User: The site I'm studying has an aspartate in a loop, near a patch of nonpolar side chains. It belongs to a DUF2141 domain-containing protein from Hyphomicrobiales, and the binder is a nanobody, numbered sequentially.

Target: MLRTSIALAALLASVVPSAAADLSITVEGLRNRTGSLSVCLFRDSAEFPDCGASKSAIRRTVPASAAGQPIRFRDLAPGAYAVTVLHDENSDGKLDTNLLGIPKEGVGITNNRLPRFSAPTFGDARIEMPAGRRQTVTLVYW

Starting nanobody: QVQLVESGGGLVQVGGSLRLSCVVSGSDFSRYTVGWYRQAPGKRREMVADIKSDGNINYAGSVKGRFTISRDNAKKTSYLQMNNVKPEDTGVYYCRLGYIIDYWGQGTQVTVSS

Computed backbone of the complex, before any changes:
Amino acid sequence: MLRTSIALAALLASVVPSAAADLSITVEGLRNRTGSLSVCLFRDSAEFPDCGASKSAIRRTVPASAAGQPIRFRDLAPGAYAVTVLHDENSDGKLDTNLLGIPKEGVGITNNRLPRFSAPTFGDARIEMPAGRRQTVTLVYW
Amino acid sequence: QVQLVESGGGLVQVGGSLRLSCVVSGSDFSRYTVGWYRQAPGKRREMVADIKSDGNINYAGSVKGRFTISRDNAKKTSYLQMNNVKPEDTGVYYCRLGYIIDYWGQGTQVTVSS
């Protein structure tokens, strides 16, 4: 009498979430390739869209001459994010005096829903990682 | 269009008090950081205080305990209460509204005299 006991080898590997994913931002609609692009990644809706005063936003600055290459944020946990883009044609990082009626900066947000006469909300720019890992932001100049 | 108008500057004696106001139009004021910066002659513009949309406040070390920032979202107004002023507080005070691009007022002069 041969009784083969089949041991159920439950190889339930612990789910190791490979949840981290890179976000790629491609910037389009540059008026020119001078200066820099400042890209700001937000997770905290209370700080959006103020990159300059944010304590938690992740910043990337690249030359505008490199605008053909995606700007990357690596190893993002799953969840909601929002992105702002600023084209600083002066590259000095200093405050621009737009009150003179001469627009010098291009701005954009993820989803390209930049309101004309109000601040964008986090919801306007909201993307979900990892599904939204590839984004194109089109600049607007005033 | 977003506009910021500062008021309340002027001459104040050392140890005195002054209250600055910044009225904002053309924005959803309540959702943004509002801040006060100052620039003395020959110096860079420096942060004095800011208050975030959630009510979190930051002060420069040089003004902590002497200055108080506040906001009234219904009036779209920020206040900077300046107490126990010192000669080094002299400068032009600018209101800032934090957006993708910063918005600035034209500034209001504060002069501390002995």

How do they meet?

Reply: That aspartate, target D50, forms a salt bridge with binder R96, while binder I100 and I101 in CDR3 rest on the nonpolar patch. All structures and binding outcomes here are computed predictions, not measurements. Each mutant is compared with the incumbent, the best design so far.

User: The binder has its own D50, in CDR2, grazing target A53. Should D to K at position 50 be considered a gain-of-binding substitution?

Reply: No, it is predicted to lose binding. The mutant has no reliable pose, and so faint a contact doesn't explain why.

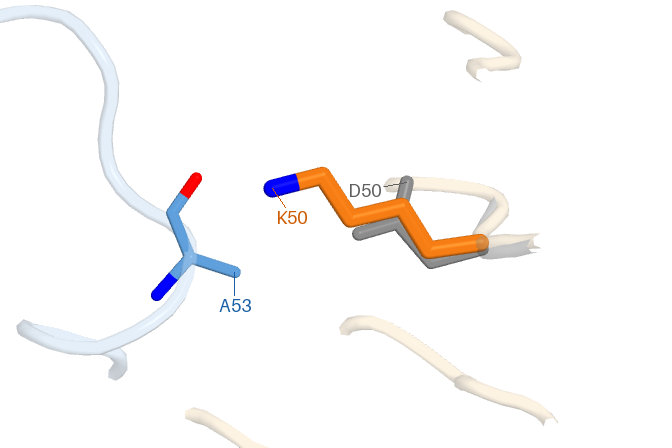
D to K at position 50 near target A53, overlaid on the earlier pose, with the old side chain gray, the new orange and target residues blue. In every panel, a dashed line is a polar contact in that particular model; the text goes by what most predictions agree on, which may be fewer bonds.

User: Binder N58, also in CDR2, brushes target K55. In what direction, if any, would D to E at position 50 with N to Q at position 58 move binding?

Reply: Downward, in the prediction, with the placement uncertain. Both substitutions keep their chemistry but add a carbon, so length may matter, though neither can be blamed separately.

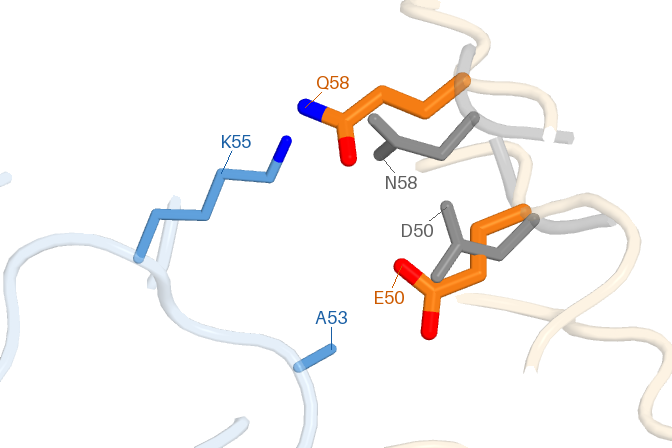
D to E at position 50 and N to Q at position 58, with target A53 and K55.

User: Binder T33 in CDR1 hydrogen-bonds to and lies against target D50, which binder G98 in CDR3 just reaches. True or false: T to L at position 33 with G to K at position 98 would favor binding.

Reply: False; the pair is expected to disfavor it, and no clear pose emerges. Leucine cannot make threonine's hydrogen bond, and lysine may crowd the aspartate. Either could be responsible.

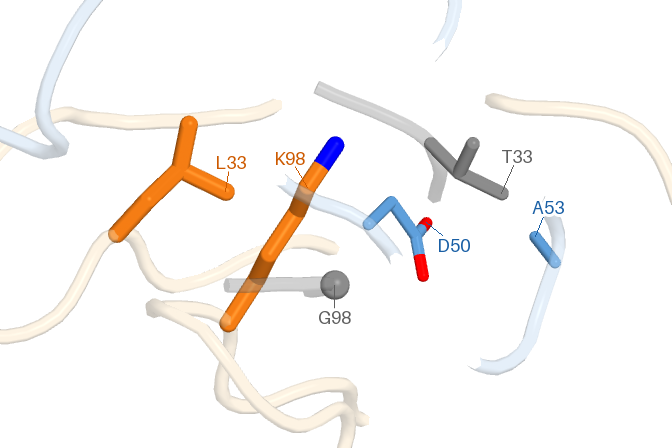
T to L at position 33 and G to K at position 98, with target D50 and A53.

User: Binder R31 in CDR1 hydrogen-bonds to the target's A119 backbone and leans on its T121. So if I introduce R to G at position 31, does binding go down?

Reply: No, predicted binding goes up, and this mutant becomes the incumbent. G31 makes no lasting contact, and binder Y32 loses its packing against target P49. The contacts don't explain the gain; perhaps glycine lets the loop bend more comfortably.

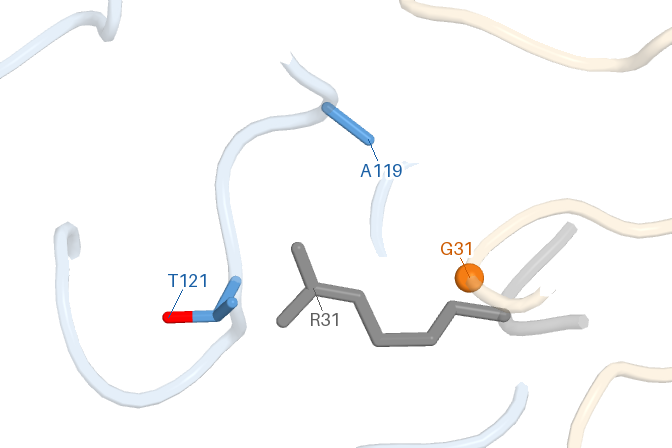
R to G at position 31, with target A119 and T121.

User: In this incumbent, K52 in CDR2 skims target A46 and E47, and I101 sits against target L86 and P103. Is K to V at position 52 with I to L at position 101 a gain-of-binding mutant?

Reply: No, it loses heavily in the prediction and has no dependable pose. Removing a positive charge near target E47 or reshaping a packed side chain could each be costly.

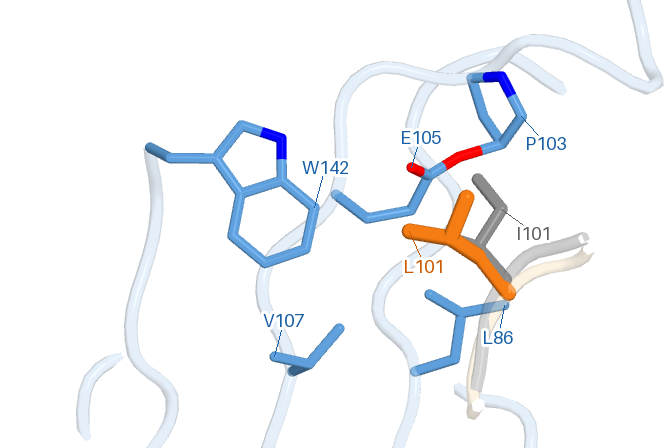
I to L at position 101, with target L86, P103, E105 and V107.

User: Binder I100 rests on target T84 and V107. Which way, if any, would I to L at position 100 move binding?

Reply: Downward, as modelled, leaving the pose in doubt. Leucine is just as large and similarly nonpolar, so these target strands probably prefer isoleucine's shape, which branches nearer the backbone.

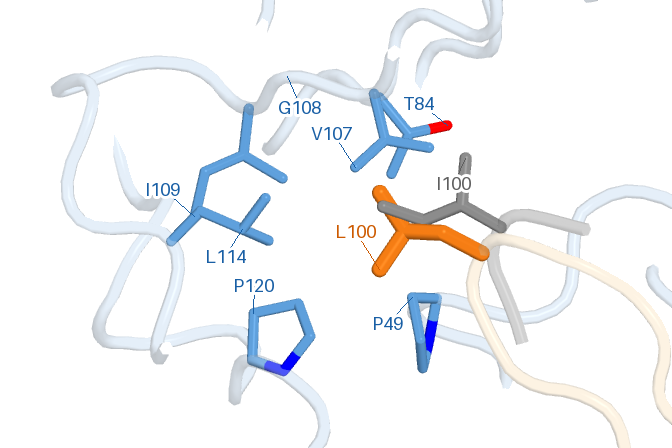
I to L at position 100, with target P49, T84, V107 and P120.

User: Binder G98 still only grazes target D50. True or false: G to R at position 98 would favor binding.

Reply: False; it is predicted to disfavor binding strongly, with no trustworthy placement. A positive charge beside an aspartate sounds attractive, but both mutants with a long basic residue here fare worse. There may be no room, or the loop may need glycine's flexibility.

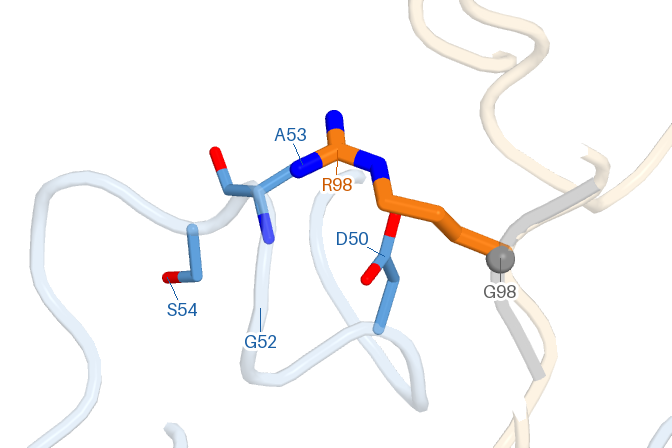
G to R at position 98, overlaid on the earlier pose, with target D50, G52 and A53.

User: Binder R96 in CDR3 makes the salt bridge to target D50. If I introduce R to N at position 96, does binding go down?

Reply: Yes, predicted binding drops sharply, and the pose becomes uncertain. Asparagine is shorter and uncharged, so it cannot keep the salt bridge, which likely anchors the nanobody.

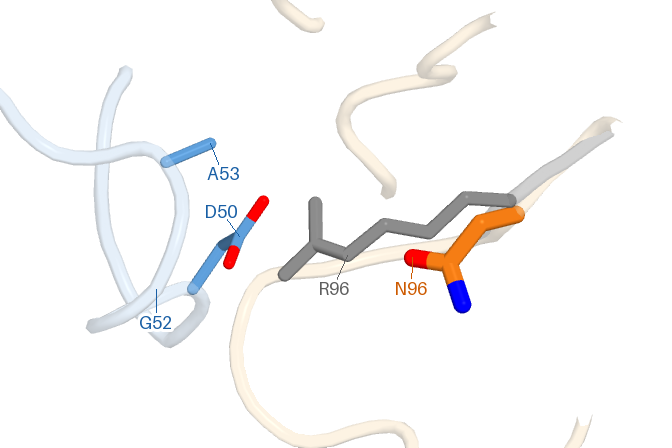
R to N at position 96, overlaid on the earlier pose, with target D50, G52 and A53.

User: Binder G31 has no stable contact. Should G to A at position 31 count as a gain-of-binding substitution?

Reply: No, it is expected to lose binding. A31 only brushes target A119. That even a methyl group is unwelcome suggests glycine's backbone freedom matters.

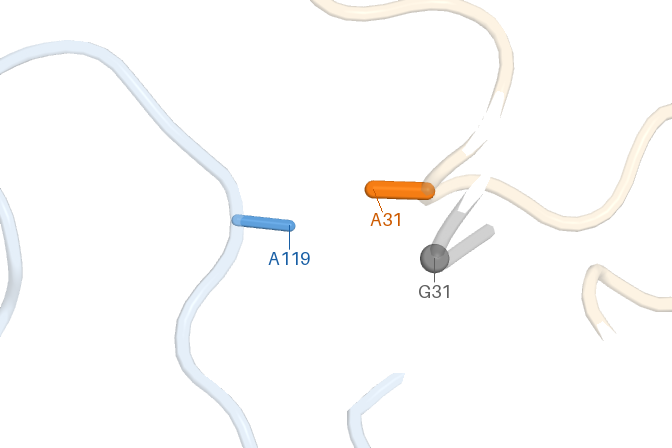
G to A at position 31, with target A119.

User: Next door, binder Y32 lies against target A119. In what direction would Y to W at position 32 move binding?

Reply: Downward, by the prediction, with no settled pose. Tryptophan's larger ring system may fit poorly against this target loop.

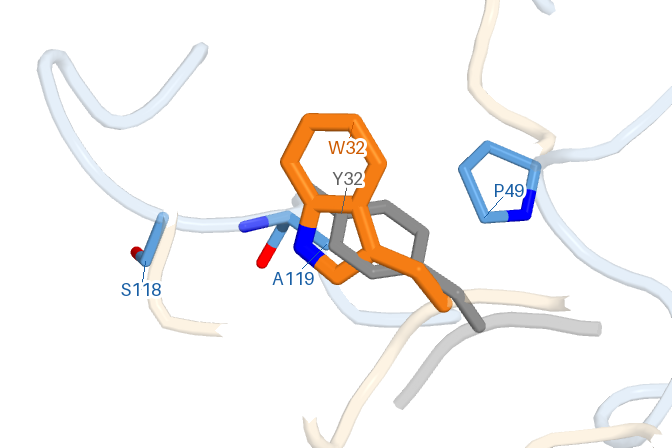
Y to W at position 32, with target P49, S118 and A119.

User: Neither binder G31 nor S53, in CDR2, holds a steady contact. True or false: G to R at position 31 with S to D at position 53 would favor binding.

Reply: False; computed binding weakens, and the placement is unreliable. Restoring arginine undoes the earlier gain, which could be enough, so the aspartate's share is unclear.

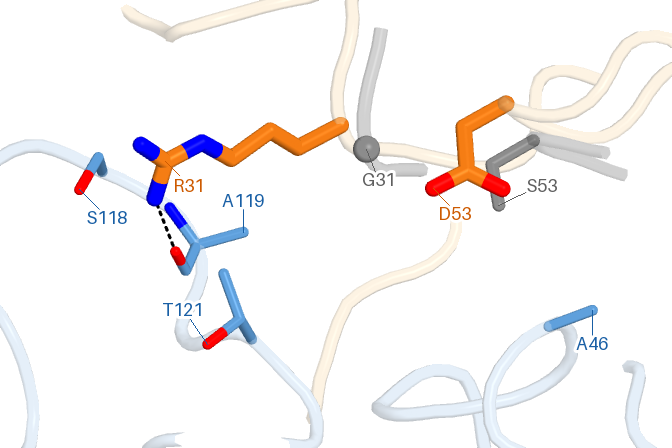
G to R at position 31 and S to D at position 53, with target A46, A119 and T121.

User: In the incumbent, N58 now hydrogen-bonds to target K55 and nestles against it. If I introduce N to L at position 58, does binding go down?

Reply: Yes, it is predicted to drop, without a clear pose. Leucine cannot accept that hydrogen bond. Glutamine also appeared in a weaker mutant, so a short polar side chain may suit best.

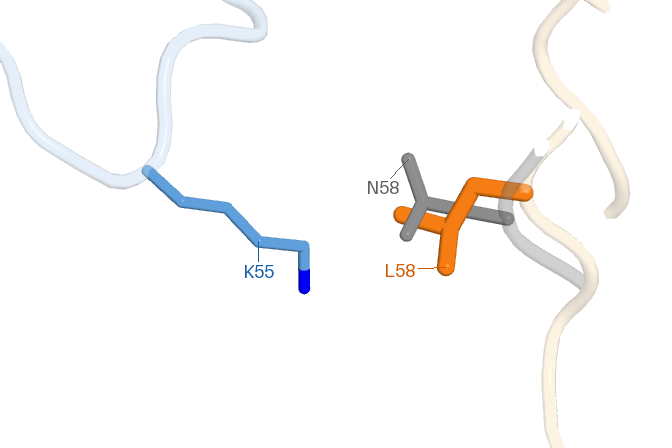
N to L at position 58, with target K55.

User: Binder Y99 in CDR3 leans on target P120, and I101 on target L86 and P103. Is Y to R at position 99 with I to F at position 101 a gain-of-binding mutant?

Reply: No, the predicted loss is large, and the pose is unresolved. Arginine brings charge toward a nonpolar surface, and phenylalanine adds bulk. Both mutants altering I101 do very badly, though each carries a second substitution.

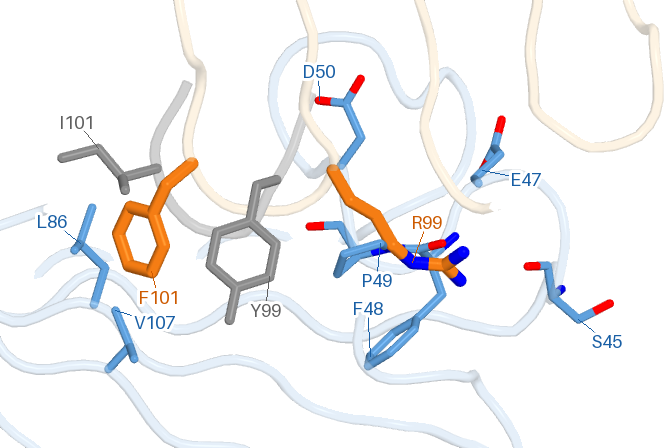
Y to R at position 99 and I to F at position 101, overlaid on the earlier pose, with target P49, D50, L86 and V107.

User: Binder Y103, ending CDR3, rests on target P103. Which way would Y to T at position 103 move binding?

Reply: Steeply downward, as modelled, with no convincing placement. Aromatic rings pack well against proline, and threonine is probably too small to cover this loop.

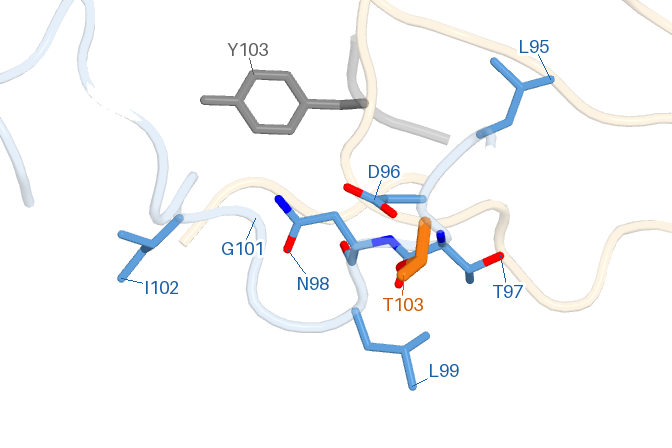
Y to T at position 103, with target L95, T97, G101 and I102.

User: Back to binder G31, which lacks a steady partner. True or false: G to D at position 31 would favor binding.

Reply: False; it is expected to disfavor binding, and the pose is doubtful. Glycine now outperforms basic, acidic and small nonpolar residues here, which points to backbone shape more than charge.

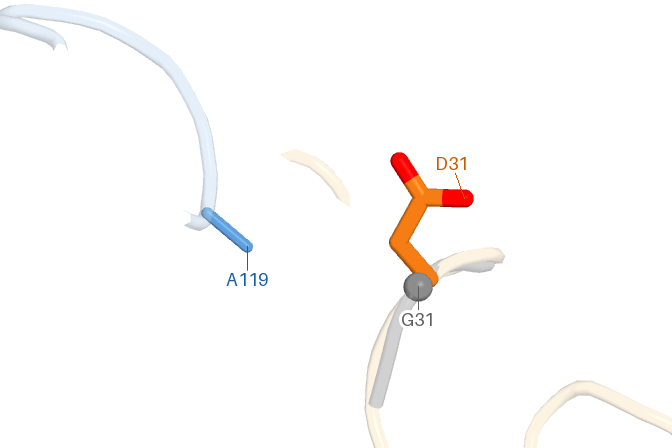
G to D at position 31, with target A119.

User: Binder S53 has no lasting contact, and Y99 leans on target P120. If I introduce S to N at position 53 with Y to S at position 99, does binding go down?

Reply: No, it goes up in the prediction, making this the incumbent. N53 settles against target A46 and hydrogen-bonds to the target's F48 backbone. S99 lightly touches target P49, D50, C51 and P120. Binder K52 gains a hydrogen bond to the target's A53 backbone, and binder I100 reaches target P120. The amide may add grip while serine makes room, but their contributions can't be separated.

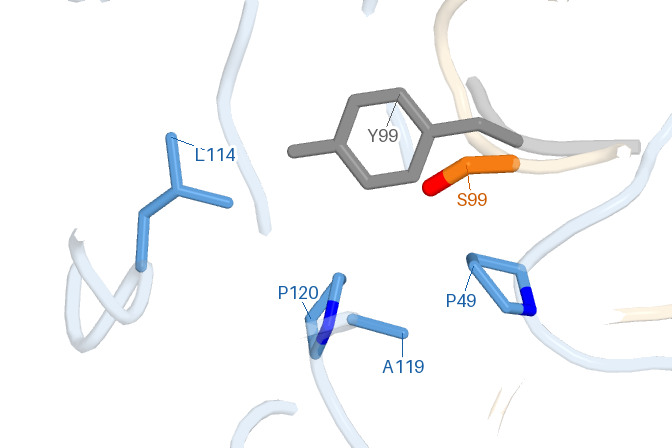
Y to S at position 99, with target P49, L114, A119 and P120.

User: Binder D28 in CDR1 sits against target S118. Should D to P at position 28 be considered a gain-of-binding substitution?

Reply: Yes, it is predicted to gain binding and is carried forward as the incumbent. P28 still meets target S118, but the pose shifts. Binder Y32 picks up target P49 and P120, and binder N53 adds a hydrogen bond to the target's A46 backbone. The contacts just gained by binder K52 and I100 disappear. Proline may hold CDR1 in a helpful shape.

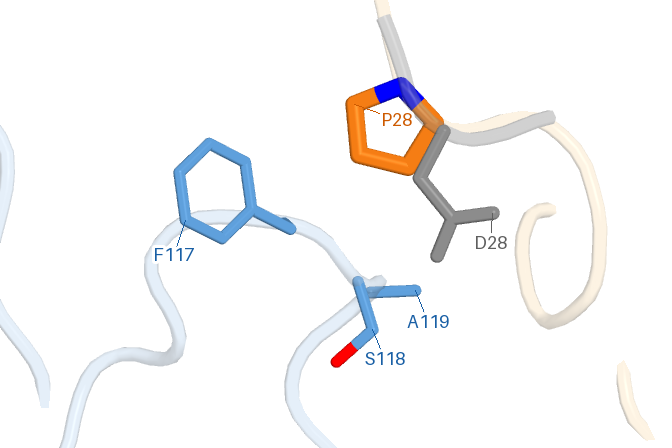
D to P at position 28, with the old binder overlaid on the new pose, beside target F117, S118 and A119.

User: Binder N53 now lies against target A46 and hydrogen-bonds to the backbone of target S45, A46 and F48. In what direction would N to D at position 53 move binding?

Reply: Downward, in the prediction. D53 keeps no steady contact, binder T33 stops packing against target D50, and binder D54 leaves target A46. Asparagine can donate hydrogen bonds to backbone carbonyls, whereas charged aspartate cannot, and it may also be repelled by target E47.

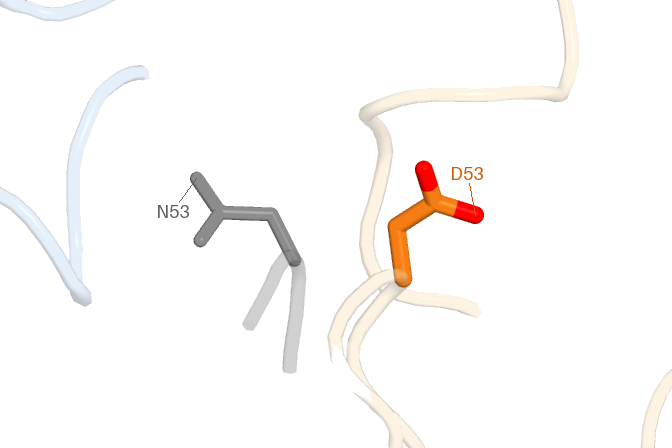
N to D at position 53, with the old binder overlaid on the new pose and no target residue near enough to draw.

User: Which design comes out best, and what does this target want?

Reply: The best carries D to P at position 28, R to G at position 31, S to N at position 53 and Y to S at position 99. It is predicted to bind far better than the start, with a confidently modelled interface.

Final nanobody: QVQLVESGGGLVQVGGSLRLSCVVSGSPFSGYTVGWYRQAPGKRREMVADIKNDGNINYAGSVKGRFTISRDNAKKTSYLQMNNVKPEDTGVYYCRLGSIIDYWGQGTQVTVSS

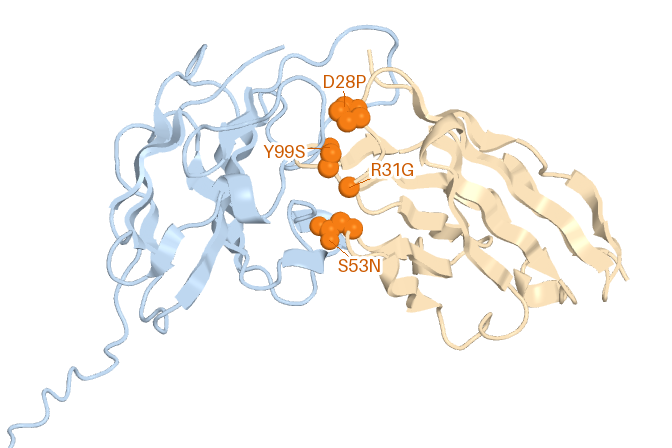
The final complex, target pale blue and binder pale orange, with side chains that differ from the start as orange spheres.

The predictions favor a long positive side chain, binder R96, paired with target D50, and binder T33 alongside. They favor nonpolar packing by binder I100 on target P49, T84 and V107, and by binder I101 on target L95, E105 and V107. Tyrosine suits binder position 32, over target P49, A119 and P120, and position 103, now against target T97. Binder N53 supplies a neutral amide for the target backbone around A46. Glycine at 31 and proline at 28 appear to shape CDR1, and serine at 99 is at least tolerated.

They disfavor removing the salt bridge, placing a long basic residue at binder position 98, adding a side chain at 31 or putting an acid at 53. Shrinking Y103, enlarging Y32, replacing the binder's D50 or N58, and even exchanging I100 for leucine are also best avoided.